# A nanobody against the sheet edge of an Aquibacillus HPr protein

The surface covered by this nanobody comprised the target's N-terminal strand, the adjoining face of its β-sheet and the start of a nearby helix. The target was an HPr family phosphocarrier protein from Aquibacillus.

Target sequence: MYIKEIRVNRFLNAQDIAALTNLASKYVSDITLESKHYKINVKSMLGLLSLVLDKGTEVSIIAKGDDDREAMLAISAFLEEES

Starting nanobody: QVQLVESGGGSVQAGGSLRLSCAASGNLSSFYYVGWFRQAPGKEREGVAALSTRFGRTYYADSVKGRFTVSLDNAKNTVYLQMNSLKPEDTALYYCAAQDSKYMSFSFDPGEIDYWGQGTQVTVSA

The two are predicted to dock like this:
Amino acid sequence: MYIKEIRVNRFLNAQDIAALTNLASKYVSDITLESKHYKINVKSMLGLLSLVLDKGTEVSIIAKGDDDREAMLAISAFLEEES
Amino acid sequence: QVQLVESGGGSVQAGGSLRLSCAASGNLSSFYYVGWFRQAPGKEREGVAALSTRFGRTYYADSVKGRFTVSLDNAKNTVYLQMNSLKPEDTALYYCAAQDSKYMSFSFDPGEIDYWGQGTQVTVSA
């Protein structure tokens, strides 16, 4: 299990959420975003679309699996990239 | 330059409880994560519980979730592990850990954790 706490540094429209889901799907690991109010699998486009995942949002990224480090680096870089 | 000293280990029957303490010489709240690892005989050291000092969140290995609680007392500069409903599988040497990185891994990697305690033994008999 690999954990990172981040603040989202980009605005995310539906196309960005699809890109995030596609990126996450390249990895075997289970990848979860957690906050005080939600716990969502990043591979679920419907789950991600149900969130307010805006610039400034504080979330925990939790990756579990054989490629959890690589998955974490990719997902955190995507969310922390300024836009 | 933080020294971590664990205490509260011992022997207990299955279903019992123990509370581990980890006293620190330095300010634990200045680290990103403080927490507990364990190592059973013949196994690799594994993460048990961690507390994020910045977000105030706690994280648990699936094997202990719902039974163990990690907490930090800033005034005493001490991290605790409350262990309830103990099982023989929980028998291990328990280590206090402090991490000065935004990342925390529950898989053992000696280069990733900044500070370790010496360990305290927990033995759970059937």

Every structure and effect on binding described here came from computation, not from experiment. Numbering runs sequentially along each chain, without an antibody scheme. Each candidate was made from, and compared with, the best design so far, called the current lead.

## The sheet face and the N-terminal strand

The first candidate combined Y59→S in CDR2 with Y103→E in CDR3, and predicted affinity decreased sharply. Binder Y59 had lain across target I3, E5, S60 and I62, hydrogen-bonding to E5 and S60. Binder Y103 had rested against target Y2, K4, M72 and L73, with a hydrogen bond to K4. No reliable pose remained, perhaps because two broad packing surfaces went at once.

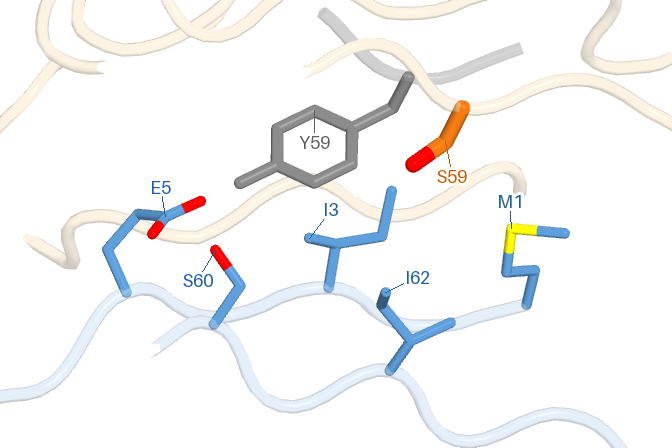
Y59→S near target I3, E5, S60 and I62, with the old side chain gray, the new one orange and target residues blue. Only one of the repeated predictions is pictured each time, with dashes for its possible hydrogen bonds; the discussion ignores those that don't recur across predictions.

Y33→P in CDR1, together with Y59→E, ranked far lower. Binder Y33 had only grazed target I3, K4 and E5, but proline can distort a backbone, and glutamate at 59 would bring negative charge toward target E5. With no dependable model of the complex, both explanations were conjecture.

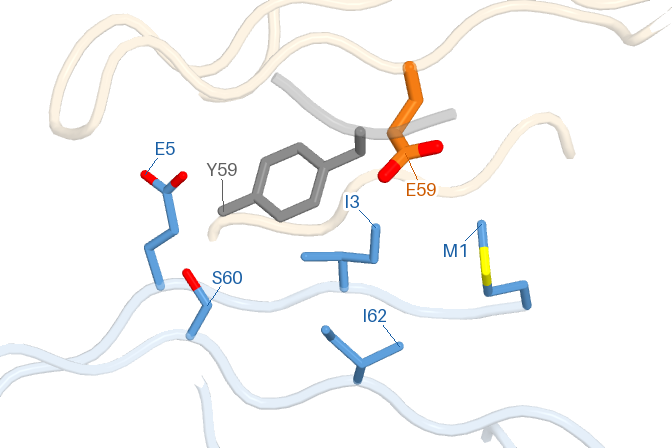
Y59→E beside target I3, E5, S60 and I62.

Y59→W with Y103→N was predicted to be damaging. The tryptophan still covered target I3, E5 and I62 but lacked tyrosine's hydrogen bonds, and the asparagine found no lasting partner. The pose shifted: binder F106 paired its backbone with target I3 instead of M1, displacing binder M104. A new salt bridge from binder R57 to target E5 apparently did not compensate.

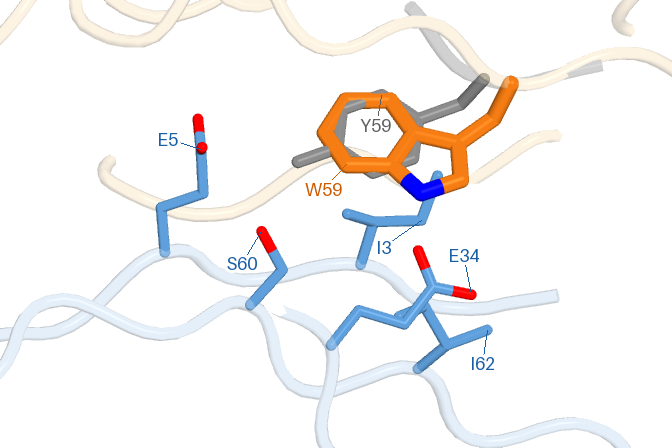
Y59→W among target I3, E5, E34, S60 and I62.

With Y59→W, S105→N and S107→R, predicted affinity decreased steeply. In CDR3, S105 had touched target Y2 and S107 had brushed target M1. The candidate could not be placed convincingly, so the effect of enlarging these serines was inseparable from that of changing Y59.

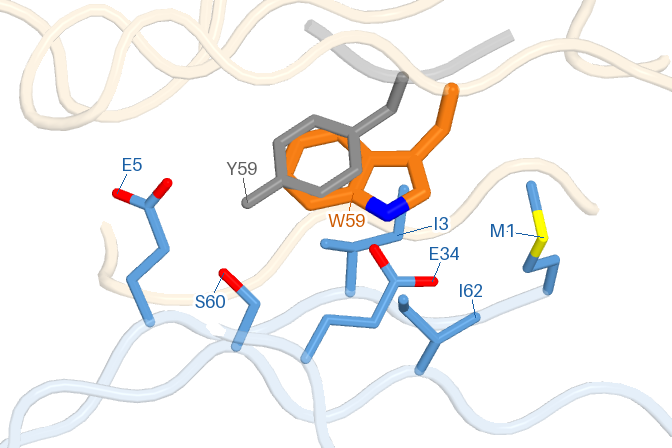
Y59→W near target M1, I3, E5 and I62.

## CDR2 and the backbone of CDR3

R57→K and M104→F together ranked higher, giving a new lead. Binder K57 gave up arginine's hydrogen bond to target S60 and only skimmed target E34, S35 and K36. Binder F104 kept the backbone hydrogen bond to target I3, which needs no particular side chain. Meanwhile binder R54 gained salt bridges to target E5 and E58, so the benefit may have been indirect.

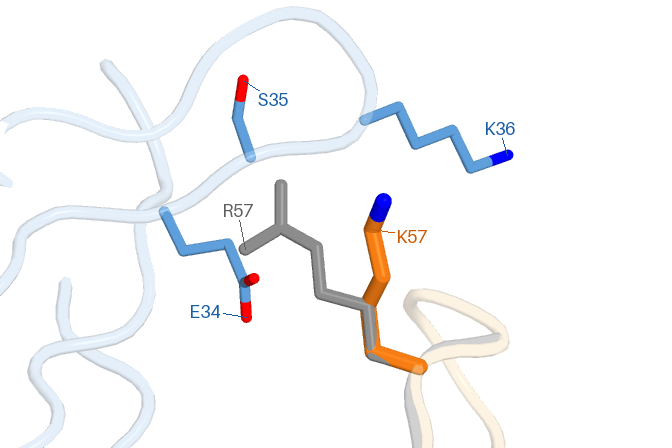
R57→K near target E34, S35 and K36, with the old binder laid onto the new pose.

Pairing Y59→M with S107→A was predicted to be very damaging. In the current lead, binder Y59 covered target M1, I3 and I62 and hydrogen-bonded to E34, whereas binder S107 scarcely reached target Y2. No credible pose emerged. Methionine is hydrophobic but offers neither a flat ring nor a hydroxyl, making it the likelier culprit.

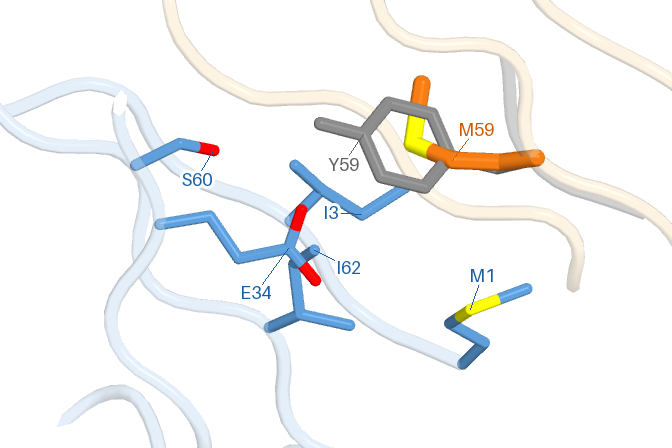
Y59→M beside target M1, I3, E34 and I62.

Predicted affinity increased with K102→N and S105→R, and both were carried forward. Binder N102 kept the backbone pairing with target E5, added a hydrogen bond to that residue's backbone and packed against target K4. Binder R105 retained contact with target Y2 and reached the helix, forming a salt bridge with D68 despite lying against the like-charged R69.

Elsewhere, binder K57 formed a salt bridge with target E34, while binder Y33 and Y59 engaged target E5. Binder R54 left E5, and Y59 lost its bond to E34. Either substitution could have driven the gain.

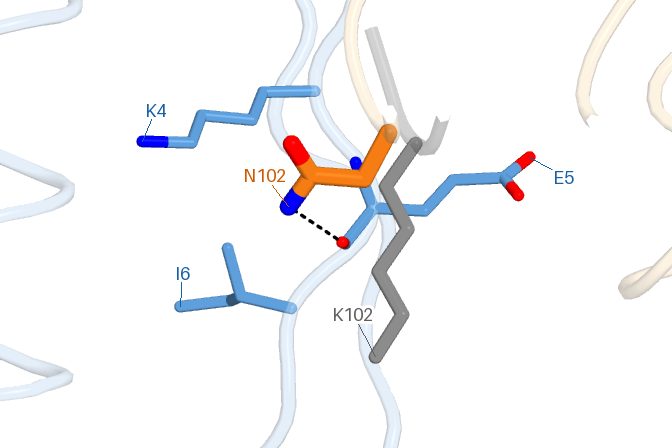
K102→N alongside target K4, E5 and I6.

## Around target E5

F55→R with Y59→W was predicted to be tolerated, ranking about level, and the current lead stayed. In CDR2, F55 had packed against target E5, E58 and V59; arginine instead made a salt bridge to E5 and a hydrogen bond to S60. Binder W59 covered target M1, I3 and I62 but lost tyrosine's bonds to E5 and S60. The gains and losses may have cancelled.

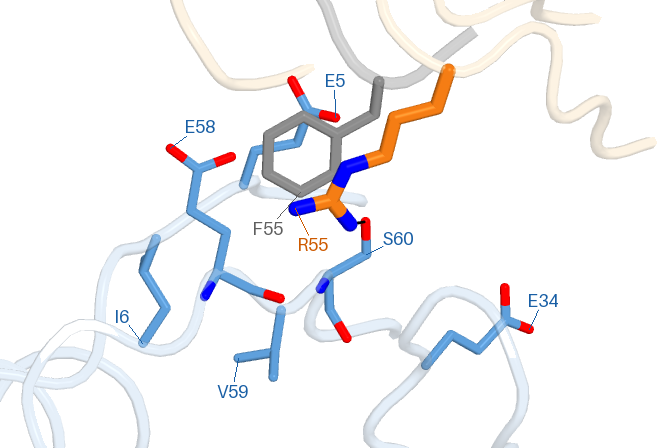
F55→R near target E5, E58, V59 and S60.

A candidate carrying Y33→D, F55→R and F104→I ranked much lower and had no trustworthy pose. Aspartate replaced a binder ring that lay on target I3 and E5, plausibly repelling the latter, while isoleucine altered the residue paired with the backbone of target I3. Since R55 had just been accommodated, suspicion fell mainly on these two.

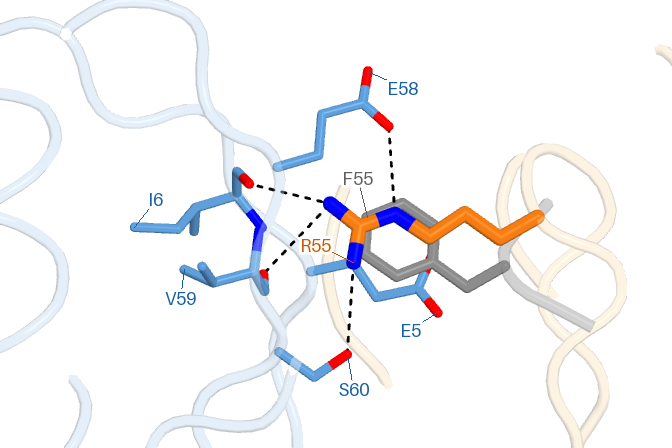
F55→R beside target E5, I6, E58 and V59.

Y33→V plus D109→G caused a large decrease in predicted affinity. Valine is probably too short to reproduce binder Y33's packing on target I3 and E5. Binder D109 had been only marginally in contact with target R69, though glycine might have loosened CDR3. No firm pose was available to distinguish these ideas.

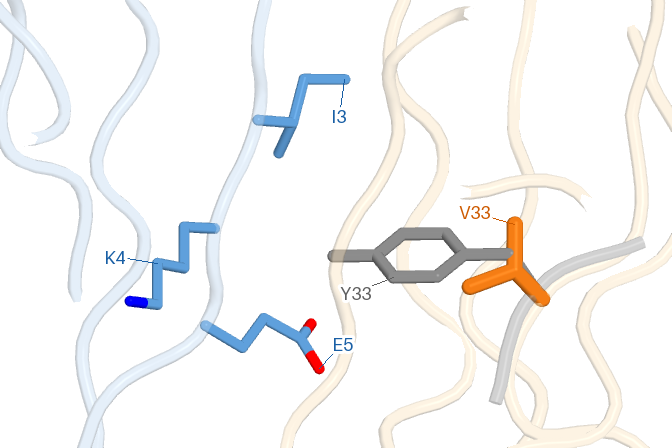
Y33→V facing target I3, K4 and E5.

The substitutions F55→W and F106→P were predicted to be severely damaging, leaving the pose uncertain. Tryptophan added bulk where binder F55 met target E5, E58 and V59. Binder F106 had packed on target M1 and I3 and paired with the M1 backbone; proline, lacking both the aromatic ring and an amide hydrogen, could have disrupted that arrangement.

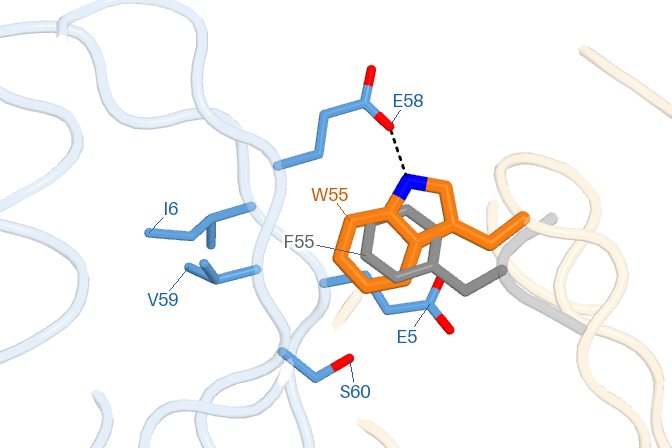
F55→W near target E5, E58, V59 and S60.

Together, S52→N, F55→K and Y103→D were predicted to be advantageous, and this candidate became the current lead. Binder N52 preserved serine's hydrogen bond to target E5, and binder K55 traded packing for a salt bridge to the same glutamate. Binder D103 still touched target Y2 and K4 and added a hydrogen bond to Y2, so a ring was dispensable there.

Binder Y33 also gained a hydrogen bond to target E5, while binder Y59 lost its bonds to E5 and S60. Surrounding the carboxylate with donors and a positive charge plausibly helped, although no substitution was tested alone.

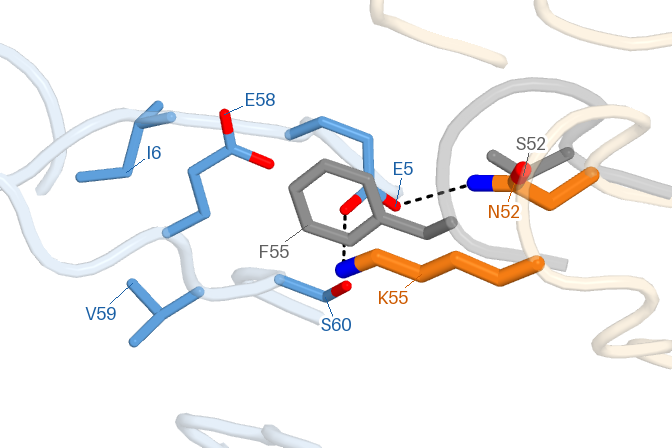
F55→K and S52→N near target E5, E58, V59 and S60.

## Target M1, I3 and their neighbours

Predicted affinity decreased greatly with Y33→D, N102→G and F106→P. These substitutions removed binder Y33's ring and hydroxyl from target I3 and E5, N102's side chain from target K4 and E5, and F106's ring from target M1. All three gripped the same strand, which may explain why no reliable pose was found.

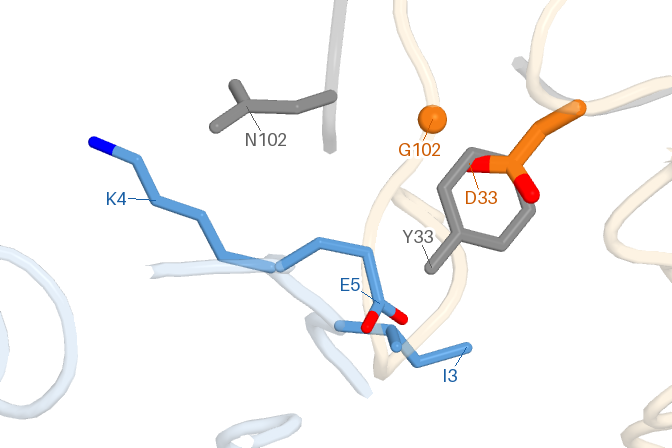
N102→G and Y33→D near target I3, K4 and E5, with the variant laid onto the earlier design's pose.

Y59→W alongside F106→V ranked far below the current lead, without a convincing pose. Binder Y59 had covered target I3 and I62, and binder F106 had held target M1. Valine can still make backbone hydrogen bonds, so lost packing was one possibility, but tryptophan's mixed history left the cause open.

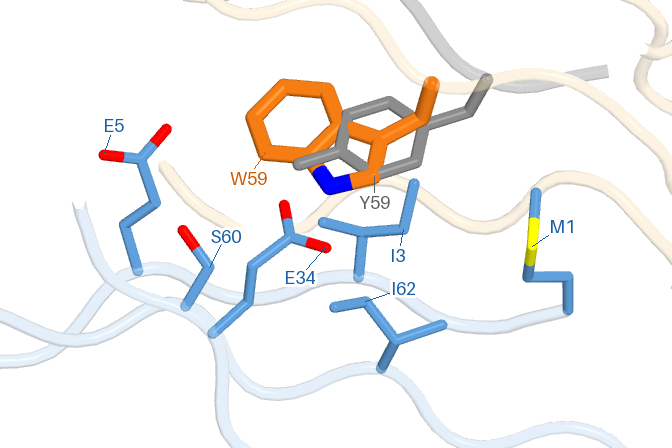
Y59→W near target M1, I3 and I62.

For Y33→Q with F106→Y, the predicted effect was strongly damaging. Glutamine could donate a hydrogen bond to target E5 but would supply no ring over target I3. Tyrosine merely added a hydroxyl to the ring contacting target M1. The complex could not be modelled with confidence, and the earlier contacts did not reveal which change mattered.

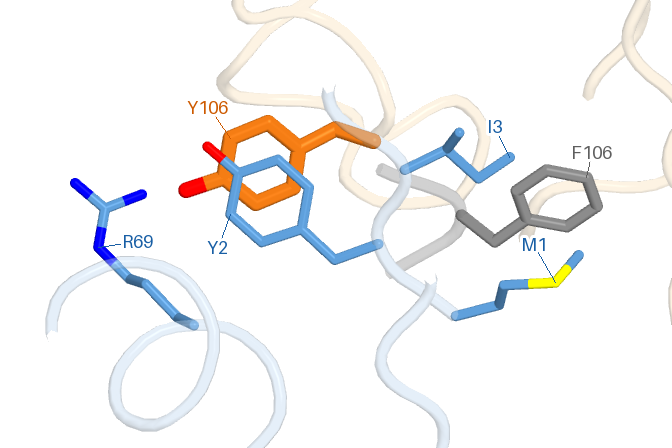
F106→Y near target M1, Y2, I3 and R69, with the variant laid onto the earlier design's pose.

Combining Y59→T and S107→G decreased predicted affinity drastically and yielded no dependable pose. Threonine would cover much less of target I3 and I62 than tyrosine had. Binder S107 had only glanced off target M1 and D68, although glycine could have made the loop more flexible.

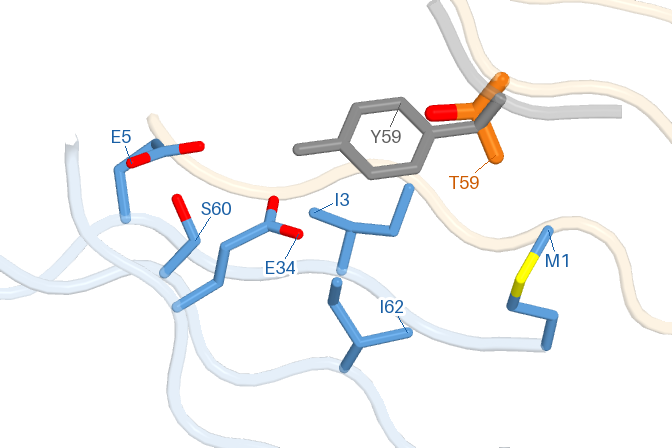
Y59→T beside target M1, I3, E5 and I62.

## The helix at target D68 and R69

R105→Y with E112→Y ranked much lower. Binder Y105 packed on target Y2 and K4 but lost the salt bridge to D68, and binder Y112 touched target R69 without glutamate's salt bridge. The strand pairing also slipped: binder F104 now bonded to the backbone of target E5 in place of N102, and F106 bonded to target I3. The charged pairs may have helped hold CDR3 in register.

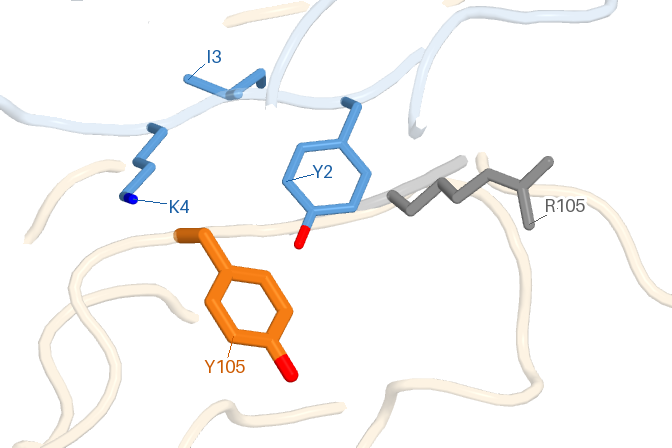
R105→Y near target Y2, I3 and K4, with the old binder laid onto the new pose.

## What this target wants from a binder

The best design carried S52→N, F55→K, R57→K, K102→N, Y103→D, M104→F and S105→R. It ranked far higher than the start and had a confidently predicted interface.

Final sequence: QVQLVESGGGSVQAGGSLRLSCAASGNLSSFYYVGWFRQAPGKEREGVAALNTRKGKTYYADSVKGRFTVSLDNAKNTVYLQMNSLKPEDTALYYCAAQDSNDFRFSFDPGEIDYWGQGTQVTVSA

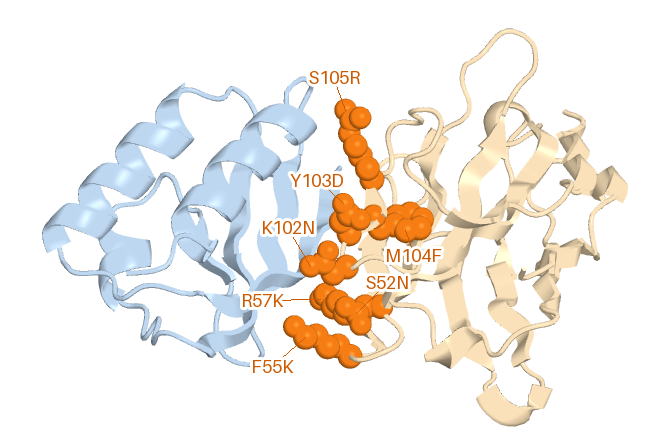
The final complex, with the target pale blue, the binder pale orange and side chains that differ from the start as orange spheres.

The predictions favored a CDR3 running along the target's first strand, with the backbones of binder 102, 104 and 106 paired to target E5, I3 and M1. Asparagine at 102 and aspartate at 103 added hydrogen bonds to this strand, and phenylalanine at 106 covered M1.

On the sheet face, they favored binder Y59 over target I3 and I62, and binder Y33, N52 and K55 around target E5. Complementary charges lined the edges: binder K57, D62, R105 and E112 met target E34, K64, D68 and R69, respectively.

The predictions argued against replacing Y33 or F106, putting a non-aromatic residue at 59, or exchanging the helix salt bridges for rings. Tryptophan at 59 was at best tolerated. Because substitutions always came in groups, these preferences are inferences about each position.